# Reading substitutions in a minibinder against a bacterial GTPase

The target is a GTPase from Oxalicibacterium faecigallinarum.

Target sequence: MIPTTLVTGSSSFHRDTAILSQLDPALHTAIILEGLSDGRDVFPSPDVSRIQLHRIAAGCMCCTGNLVMRVTLNRLLRSKPDRLFISVANDLHLAQLRDVLMAPPYDQYLNLTDDLRLP

Starting binder sequence: GTYWIPFEELNALAERFEAAGGSFDFELDLDEDDPEGVVSRIEFYDKDGNLKLTVYASLKNEEYVKVTEN

Predicted starting complex, target first:
């Protein structure tokens, strides 16, 4: 099962930085980012890292009918990552996102860890 | 026929079907032997239960999804 961490709060830059601080370079890490980049590229080049980034438009993360998010997860599962981070732009629908990740079919593949909640 | 739509438009498509009383059925596909690389098949039904669209998302085209009309 893939350890999966939801990252919430603060700005996209601070959430990205928090994810970077948690990276294990020995692991294949997949990262889903909600929303637009604010112009600062904090993640290392794919040439020197085992990081797989996917960016999803704001508001696409959390509804039960969210096909963009589910297809993105399905694509990620085919690459069999060792670790997953999901950066959420706002937490209004965080419980709904958690319900999707804990329900079939994803409950067989994902193990939700404690959230990274930024001030 | 068959056409392609931007991947980002999938949620709007689902909302349109649901607003009209329809539904959709979503399948996860992890078959690594699939030469088309399909990871999801999504079937859209009208309010009467008739299949109207089948949508395929694949590893080979992350920007677009293929739509087949019934």
């Amino acid at each position: 099962m893939i350890p999966t961490t939801l990252v919430t709060g603060s700005s996209s830059f601070h959430r990205d930085t928090a994810i970077l601080s948690q990276l294990d370079p020995a692991l294949h890490t997949a990262i889903i980012l909600e929303g637009l980049s604010d112009g600062r590229d904090v993640f290392p080049s794919p040439d020197v890292s085992r990081i797989q980034l996917h960016r999803i438009a704001a508001g696409c993360m959390c509804c039960t009918g969210n096909l963009v998010m589910r297809v993105t997860l399905n694509r990620l599962l085919r690459s069999k990552p060792d670790r997953l981070f999901i950066s959420v732009a706002n937490d209004l629908h965080l419980a709904q996102l958690r319900d999707v990740l804990m329900a079939p079919p994803y409950d067989q593949y994902l193990n939700l860890t404690d959230d990274l909640r930024l001030p | 026929g068959t056409y392609w739509i931007p991947f980002e438009e999938l949620n709007a498509l689902a909302e349109r079907f649901e607003a009209a009383g329809g539904s959709f059925d979503f399948e996860l596909d992890l078959d690594e032997d699939d030469p088309e690389g399909v990871v999801s098949r999504i079937e859209f039904y009208d309010k009467d239960g008739n299949l109207k669209l089948t949508v395929y998302a694949s590893l080979k085209n992350e920007e677009y999804v293929k739509v087949t009309e019934n």

Every structure here, like every gain, loss or tie in binding, is a computational estimate rather than a measurement.

## F26I

Q: Phe26, on the binder's second strand, lies against the target's Leu67, Arg70 and Asn74. What does isoleucine do in its place?

A: F26I is predicted to improve binding and becomes the baseline. Ile26 keeps Leu67 and Arg70 but leaves Asn74, which also loses its hydrogen bond to the backbone of binder Val39. The contacts alone do not explain the gain, though a compact, β-branched side chain may suit this strand better.

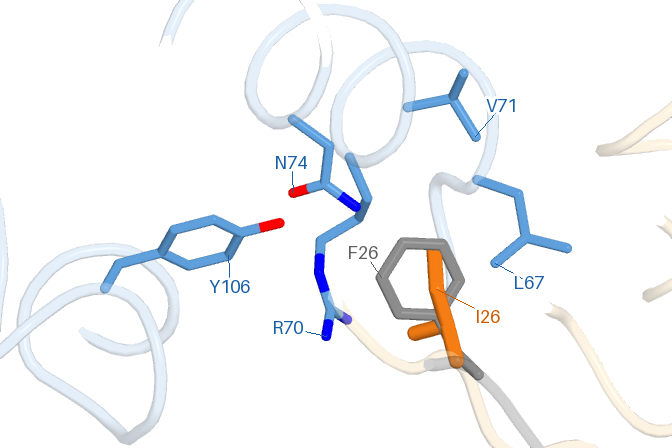
F26I beside target Leu67, Arg70, Val71 and Asn74, with the old side chain gray, the new one orange and target residues blue. The close-ups each come from a single predicted structure, whose polar contacts are dashed; the description keeps to bonds found in a majority of the models.

## A57F

Q: Ala57, on the binder's fourth strand, touches target Val71. How does a phenylalanine fare here?

A: Computed binding goes down, so alanine stays. Phe57 reaches target Arg75 as well as Val71, and binder Glu62 gains a salt bridge to Arg75, but binder Asn61 loses its backbone hydrogen bond to that arginine. Further off, binder Asn11 and Glu18 pick up target Gly65 and Thr64. Such scattered changes suggest that the ring shifts the fit unfavorably.

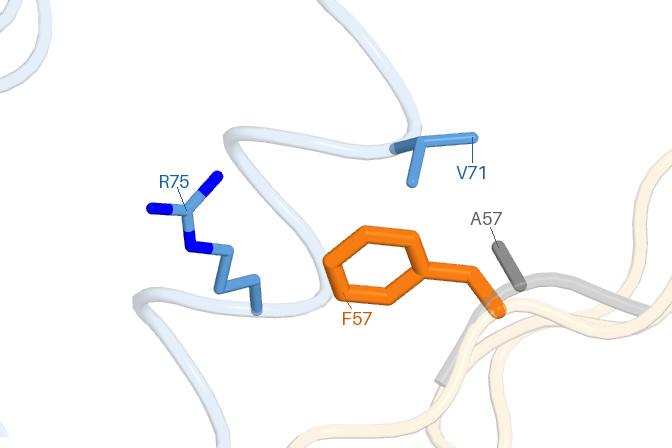
A57F with target Val71 and Arg75.

## F7V

Q: In the binder's first helix, Phe7 covers target Val68 and Val71. What follows if it shrinks to valine?

A: The variant scores level with the baseline and is not kept. Val7 only grazes Val68, and binder Ala14 slips off target Leu67. The ring's packing appears to be dispensable.

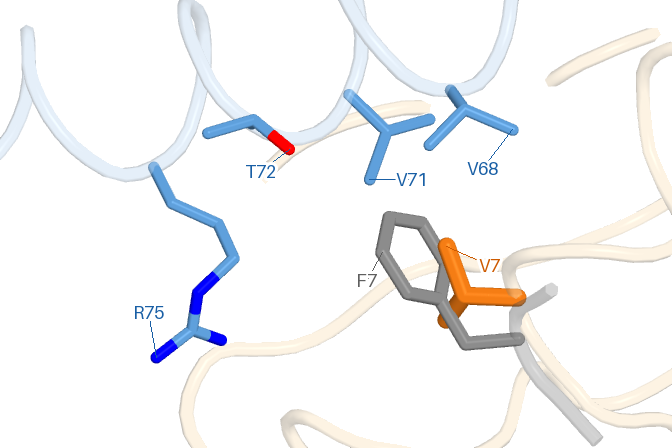
F7V with target Val68, Val71, Thr72 and Arg75.

## F7M

Q: What if the same Phe7, against target Val68 and Val71, becomes methionine?

A: Expected affinity is about the same, and Phe7 remains. The flexible, nonpolar Met7 reaches both valines, while binder Ala14 again loses target Leu67. Since valine does as well, preserving this packing seems to count for little.

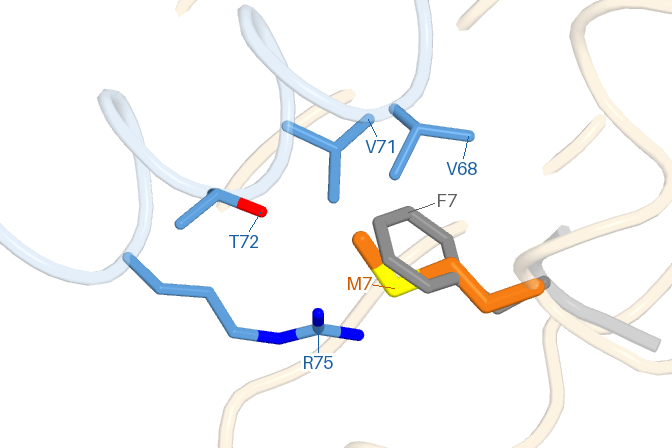
F7M with target Val68, Val71, Thr72 and Arg75.

## I42L+L59I

Q: Binder Ile42, on the third strand, touches target Leu67, and binder Leu59, in a loop, rests on target Arg75 and Arg78. What happens when each becomes the other's isomer?

A: Computed binding holds steady, and the baseline stands. Leu42 still meets Leu67, whereas Ile59 keeps only Arg78. The backbones of binder Asp29 and Val38 lose their hydrogen bonds to Arg78, and binder Ala14 leaves Leu67. Keeping size and nonpolar character may be enough, although opposing effects could also cancel.

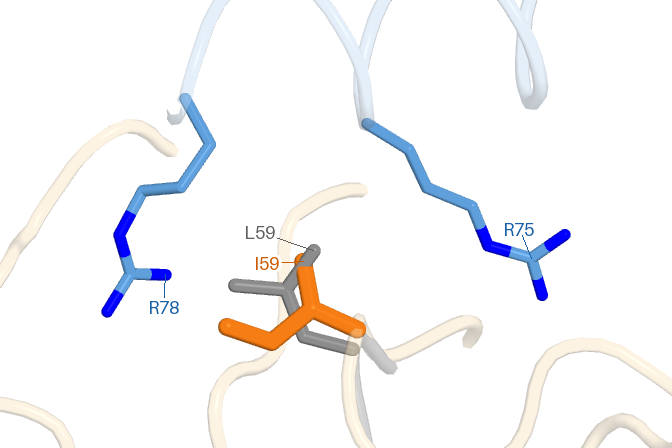
L59I with target Arg75 and Arg78.

## E32D

Q: Glu32, in a binder loop, forms a salt bridge with target Lys80. Does the shorter aspartate change anything?

A: No real change in affinity is predicted, so Glu32 is retained. Asp32 pairs with target Arg78 instead. With positive partners close together, one salt bridge can apparently replace another.

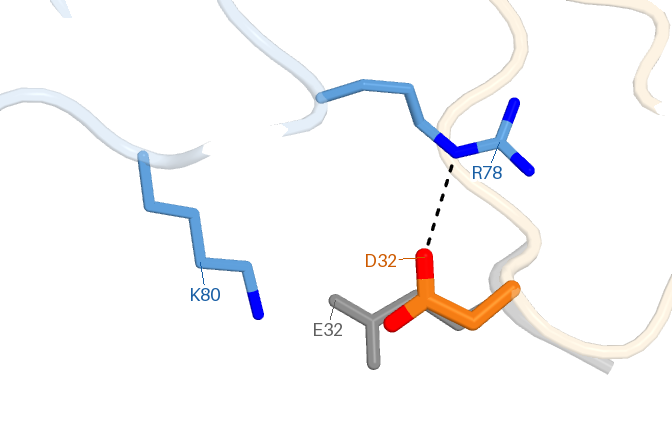
E32D with target Arg78 and Lys80.

## L30K+L59V

Q: In the binder's loops, Leu30 contacts target Leu77, Arg78 and Tyr109, and Leu59 contacts target Arg75 and Arg78. What comes of lysine at 30 together with valine at 59?

A: This variant is predicted to bind more tightly, and both substitutions enter the baseline. Lys30 trades the leucine's packing for a hydrogen bond to target Gln108, while Val59 still touches both arginines. Binder Glu32 now leans on Arg78, and the backbone of binder Asp31 loses its bond to it. A polar residue may suit this loop, or valine may fit the arginines more neatly; neither substitution is tested alone.

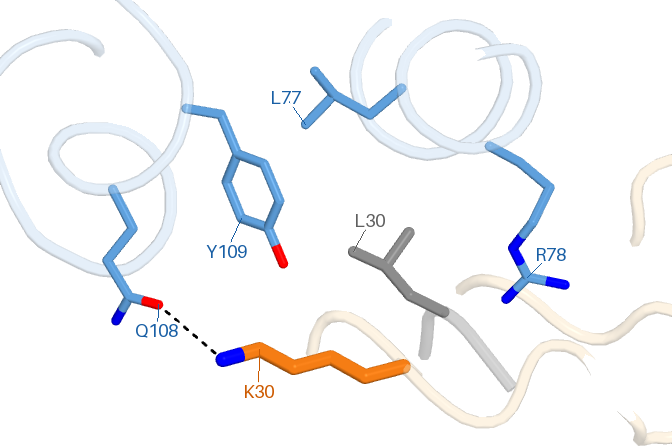
L30K with target Leu77, Arg78, Gln108 and Tyr109.

## L10E+D29W

Q: Leu10, in the binder's first helix, lightly brushes target Leu67, Val68 and Val71. The backbone of binder loop residue Asp29 hydrogen-bonds to target Arg78. How do glutamate at 10 and tryptophan at 29 fare?

A: The pair is predicted to impair binding severely and is dropped. The variant has no reliable placement on the target, so its contacts cannot be read. A charge facing nonpolar side chains could be costly, but so could a bulky ring in the loop beside Arg78.

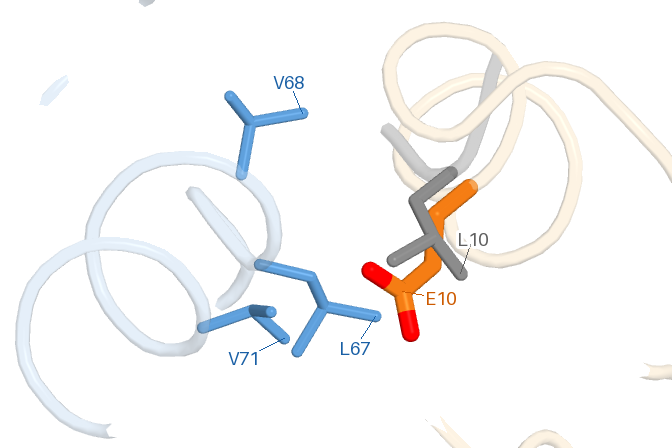
L10E near target Leu67, Val68 and Val71, with the variant overlaid on the baseline's pose.

## L10E+F44L

Q: Binder Leu10 borders target Leu67, Val68 and Val71, and Phe44, on the binder's third strand, presses against Leu67. What results when glutamate at 10 is paired with leucine at 44?

A: Computed binding goes down sharply, again with no trustworthy pose, and the baseline is unchanged. L10E is common to both steep losses, which makes it the likelier cause. A carboxylate here would have to shed water among nonpolar groups, and might also unsettle the binder's own core. Because L10E never appears alone, F44L and D29W may contribute too.

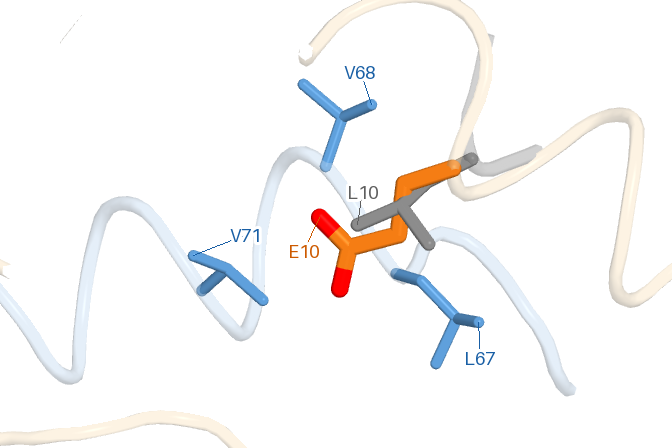
L10E from L10E+F44L, superimposed on the baseline's pose beside target Leu67, Val68 and Val71.

## F24Y

Q: Phe24, on the binder's second strand, sits against target Gly65 and Leu67. What does tyrosine's added hydroxyl do?

A: The variant scores about even with the baseline, which keeps Phe24. Tyr24 stays on Leu67 and hydrogen-bonds to the backbone of Gly65. The new bond may only repay the cost of taking the hydroxyl out of water.

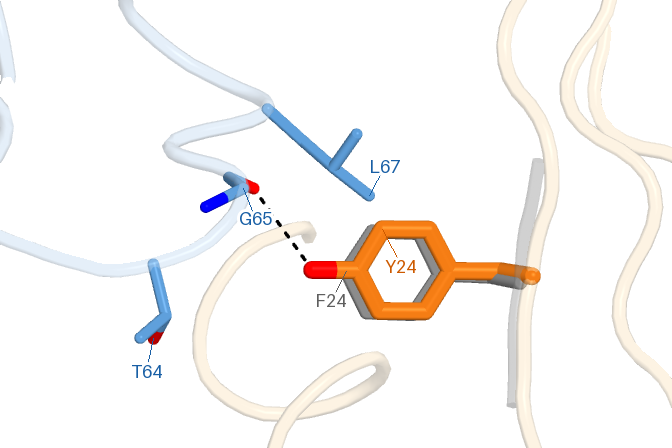
F24Y with target Thr64, Gly65 and Leu67.

## E27S

Q: Glu27, on the same binder strand, makes only glancing contact with target Asn74. What is the effect of serine?

A: Predicted binding barely moves, and the substitution is left out. Ser27 is just as marginal to Asn74. The side chain probably points away from the target, so its charge and length matter little.

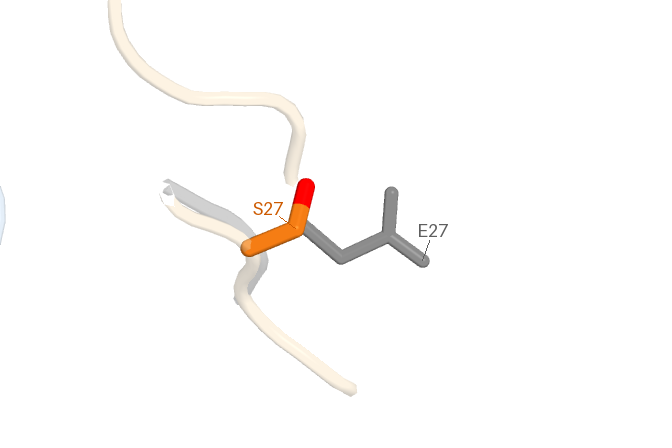
E27S, with no target residue near enough to be drawn.

## E18L

Q: Glu18, in the binder's first helix, just reaches Thr64 in a target loop. How does leucine compare?

A: It is expected to leave affinity much as it was, so Glu18 stays. Leu18 does settle against Thr64, but a small contact at the rim presumably buries too little surface to matter.

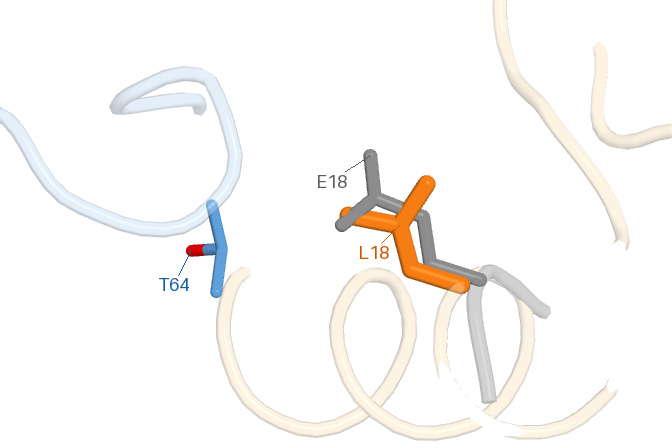
E18L with target Thr64.

## L28F

Q: Leu28, on the binder's second strand, contacts target Asn74, Pro105 and Tyr109. What happens with the larger phenylalanine?

A: Computed binding is essentially unchanged, and leucine is kept. Phe28 holds the same partners and adds target Leu77. There seems to be room for a ring, but leucine may already supply the useful packing.

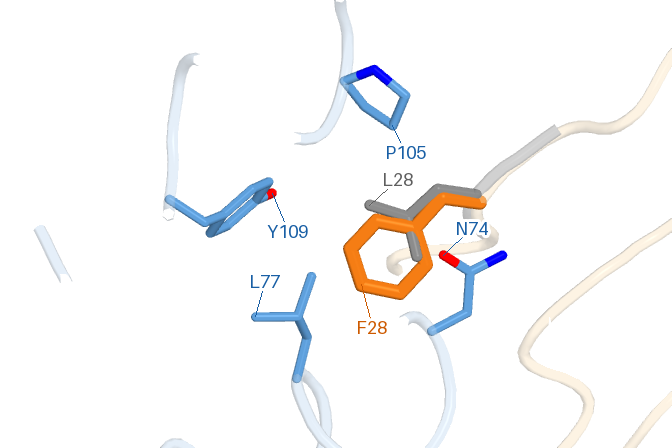
L28F with target Asn74, Leu77, Pro105 and Tyr109.

## F7V on the current baseline

Q: Binder Phe7 now touches target Arg75 as well as Val68 and Val71. How does valine do in this setting?

A: Once more it scores alongside the baseline and is not adopted. Val7 only skims Val68 and Arg75, and binder Val59 loses its contact with Arg75. Even with its wider reach, the ring appears to add little.

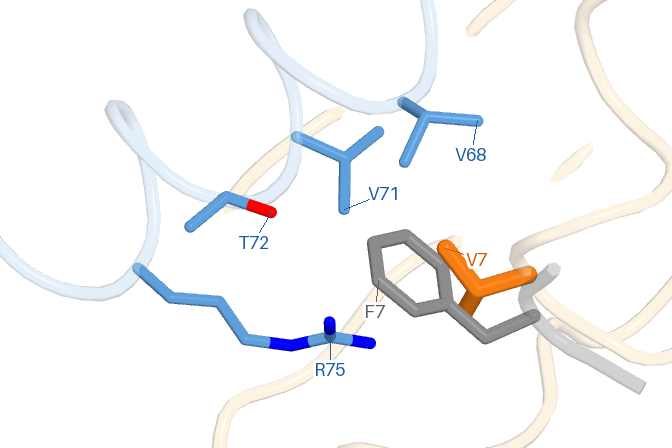
F7V on the current baseline, with target Val68, Val71, Thr72 and Arg75.

## F7Y

Q: What if binder Phe7, against target Val68, Val71 and Arg75, becomes tyrosine?

A: The variant is predicted to bind about as tightly, and Phe7 stays. Tyr7 retains only Val68, and binder Val59 again parts from Arg75. With valine, methionine and tyrosine all tolerated, this position seems undemanding about shape.

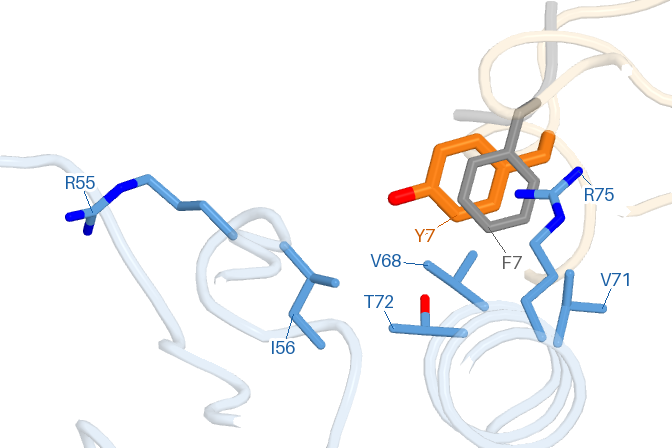
F7Y with nearby target residues including Val68, Val71, Thr72 and Arg75.

## V39T

Q: Val39, on the binder's third strand, nestles among target Asn74, Arg75 and Arg78. What does the similarly shaped threonine do?

A: V39T is expected to enhance affinity and joins the baseline. Thr39 touches the same residues with no new hydrogen bond evident, so the contacts leave the gain unexplained. Plausibly, a hydroxyl suits these polar neighbors better than a methyl, while the β-branch preserves the strand.

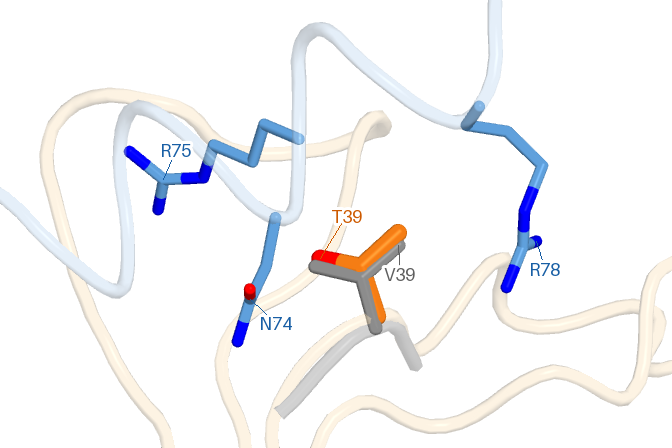
V39T with target Asn74, Arg75 and Arg78.

## E18Y

Q: Binder Glu18 still lies at the fringe of target Thr64. How does tyrosine fare there?

A: Computed binding shows no clear shift, and Glu18 is retained. Tyr18 hardly meets Thr64, although binder Asn11 gains a contact with target Asn66. As with leucine, the position seems too peripheral to matter much.

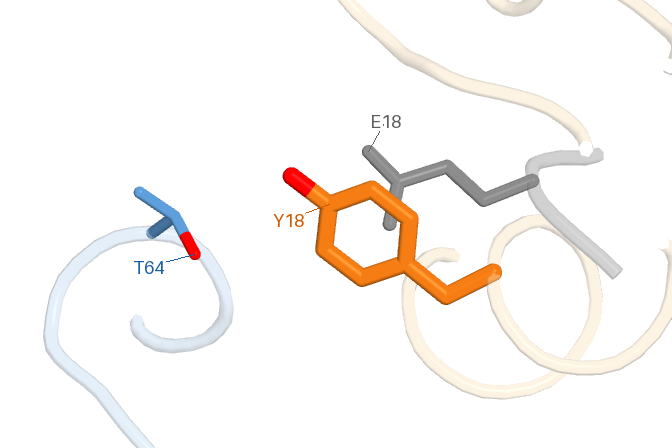
E18Y with target Thr64.

## The resulting design

The best design carries F26I+L30K+V39T+L59V. It is predicted to bind far more tightly than the starting binder, with a confidently modelled interface.

Final binder sequence: GTYWIPFEELNALAERFEAAGGSFDIELDKDEDDPEGVTSRIEFYDKDGNLKLTVYASVKNEEYVKVTEN

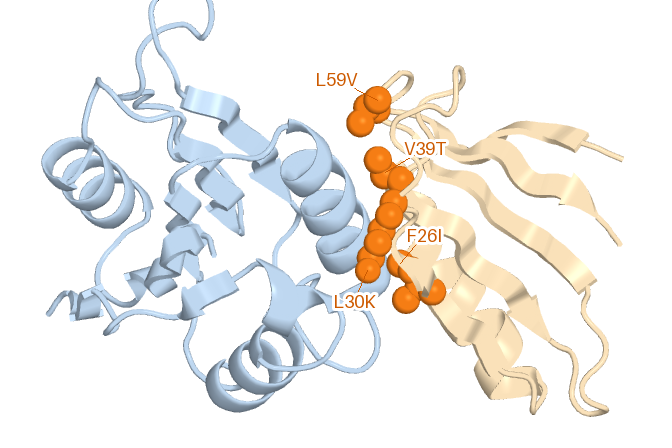
The whole final complex, with the target pale blue, the binder pale orange and the side chains that differ from the start as orange spheres.

## What this target wants from a binder

The modelled interface follows the target's helical stretch from Leu67 to Arg78. At its nonpolar end, binder Leu10, Phe24, Ile26, Ile42 and Phe44 surround Leu67, and binder Ala57 meets Val71. The predictions favor nonpolar side chains here, with isoleucine over phenylalanine at 26 and alanine over phenylalanine at 57. Binder Asn11 hydrogen-bonds to the backbone of target Leu67 and Val68, though it is never varied.

At the polar end, target Arg75 bonds to the binder backbone at 58, 61 and 62, and Arg78 to the backbone at 29 and 38. Binder Ser40, also never varied, bonds to target Asn74. Here the predictions favor threonine at 39, and lysine at 30 together with valine at 59. Either acid at binder position 32 finds a positive partner, and either leucine or phenylalanine at 28 covers target Pro105 and Tyr109.

The predictions argue against a bulky ring at binder position 57 and, by inference from paired substitutions, a negative charge at 10. They are largely indifferent to the substitutions tried at 7, 18 and 27. Across the site, they favor matching size and polarity to the local surface over simply adding contacts.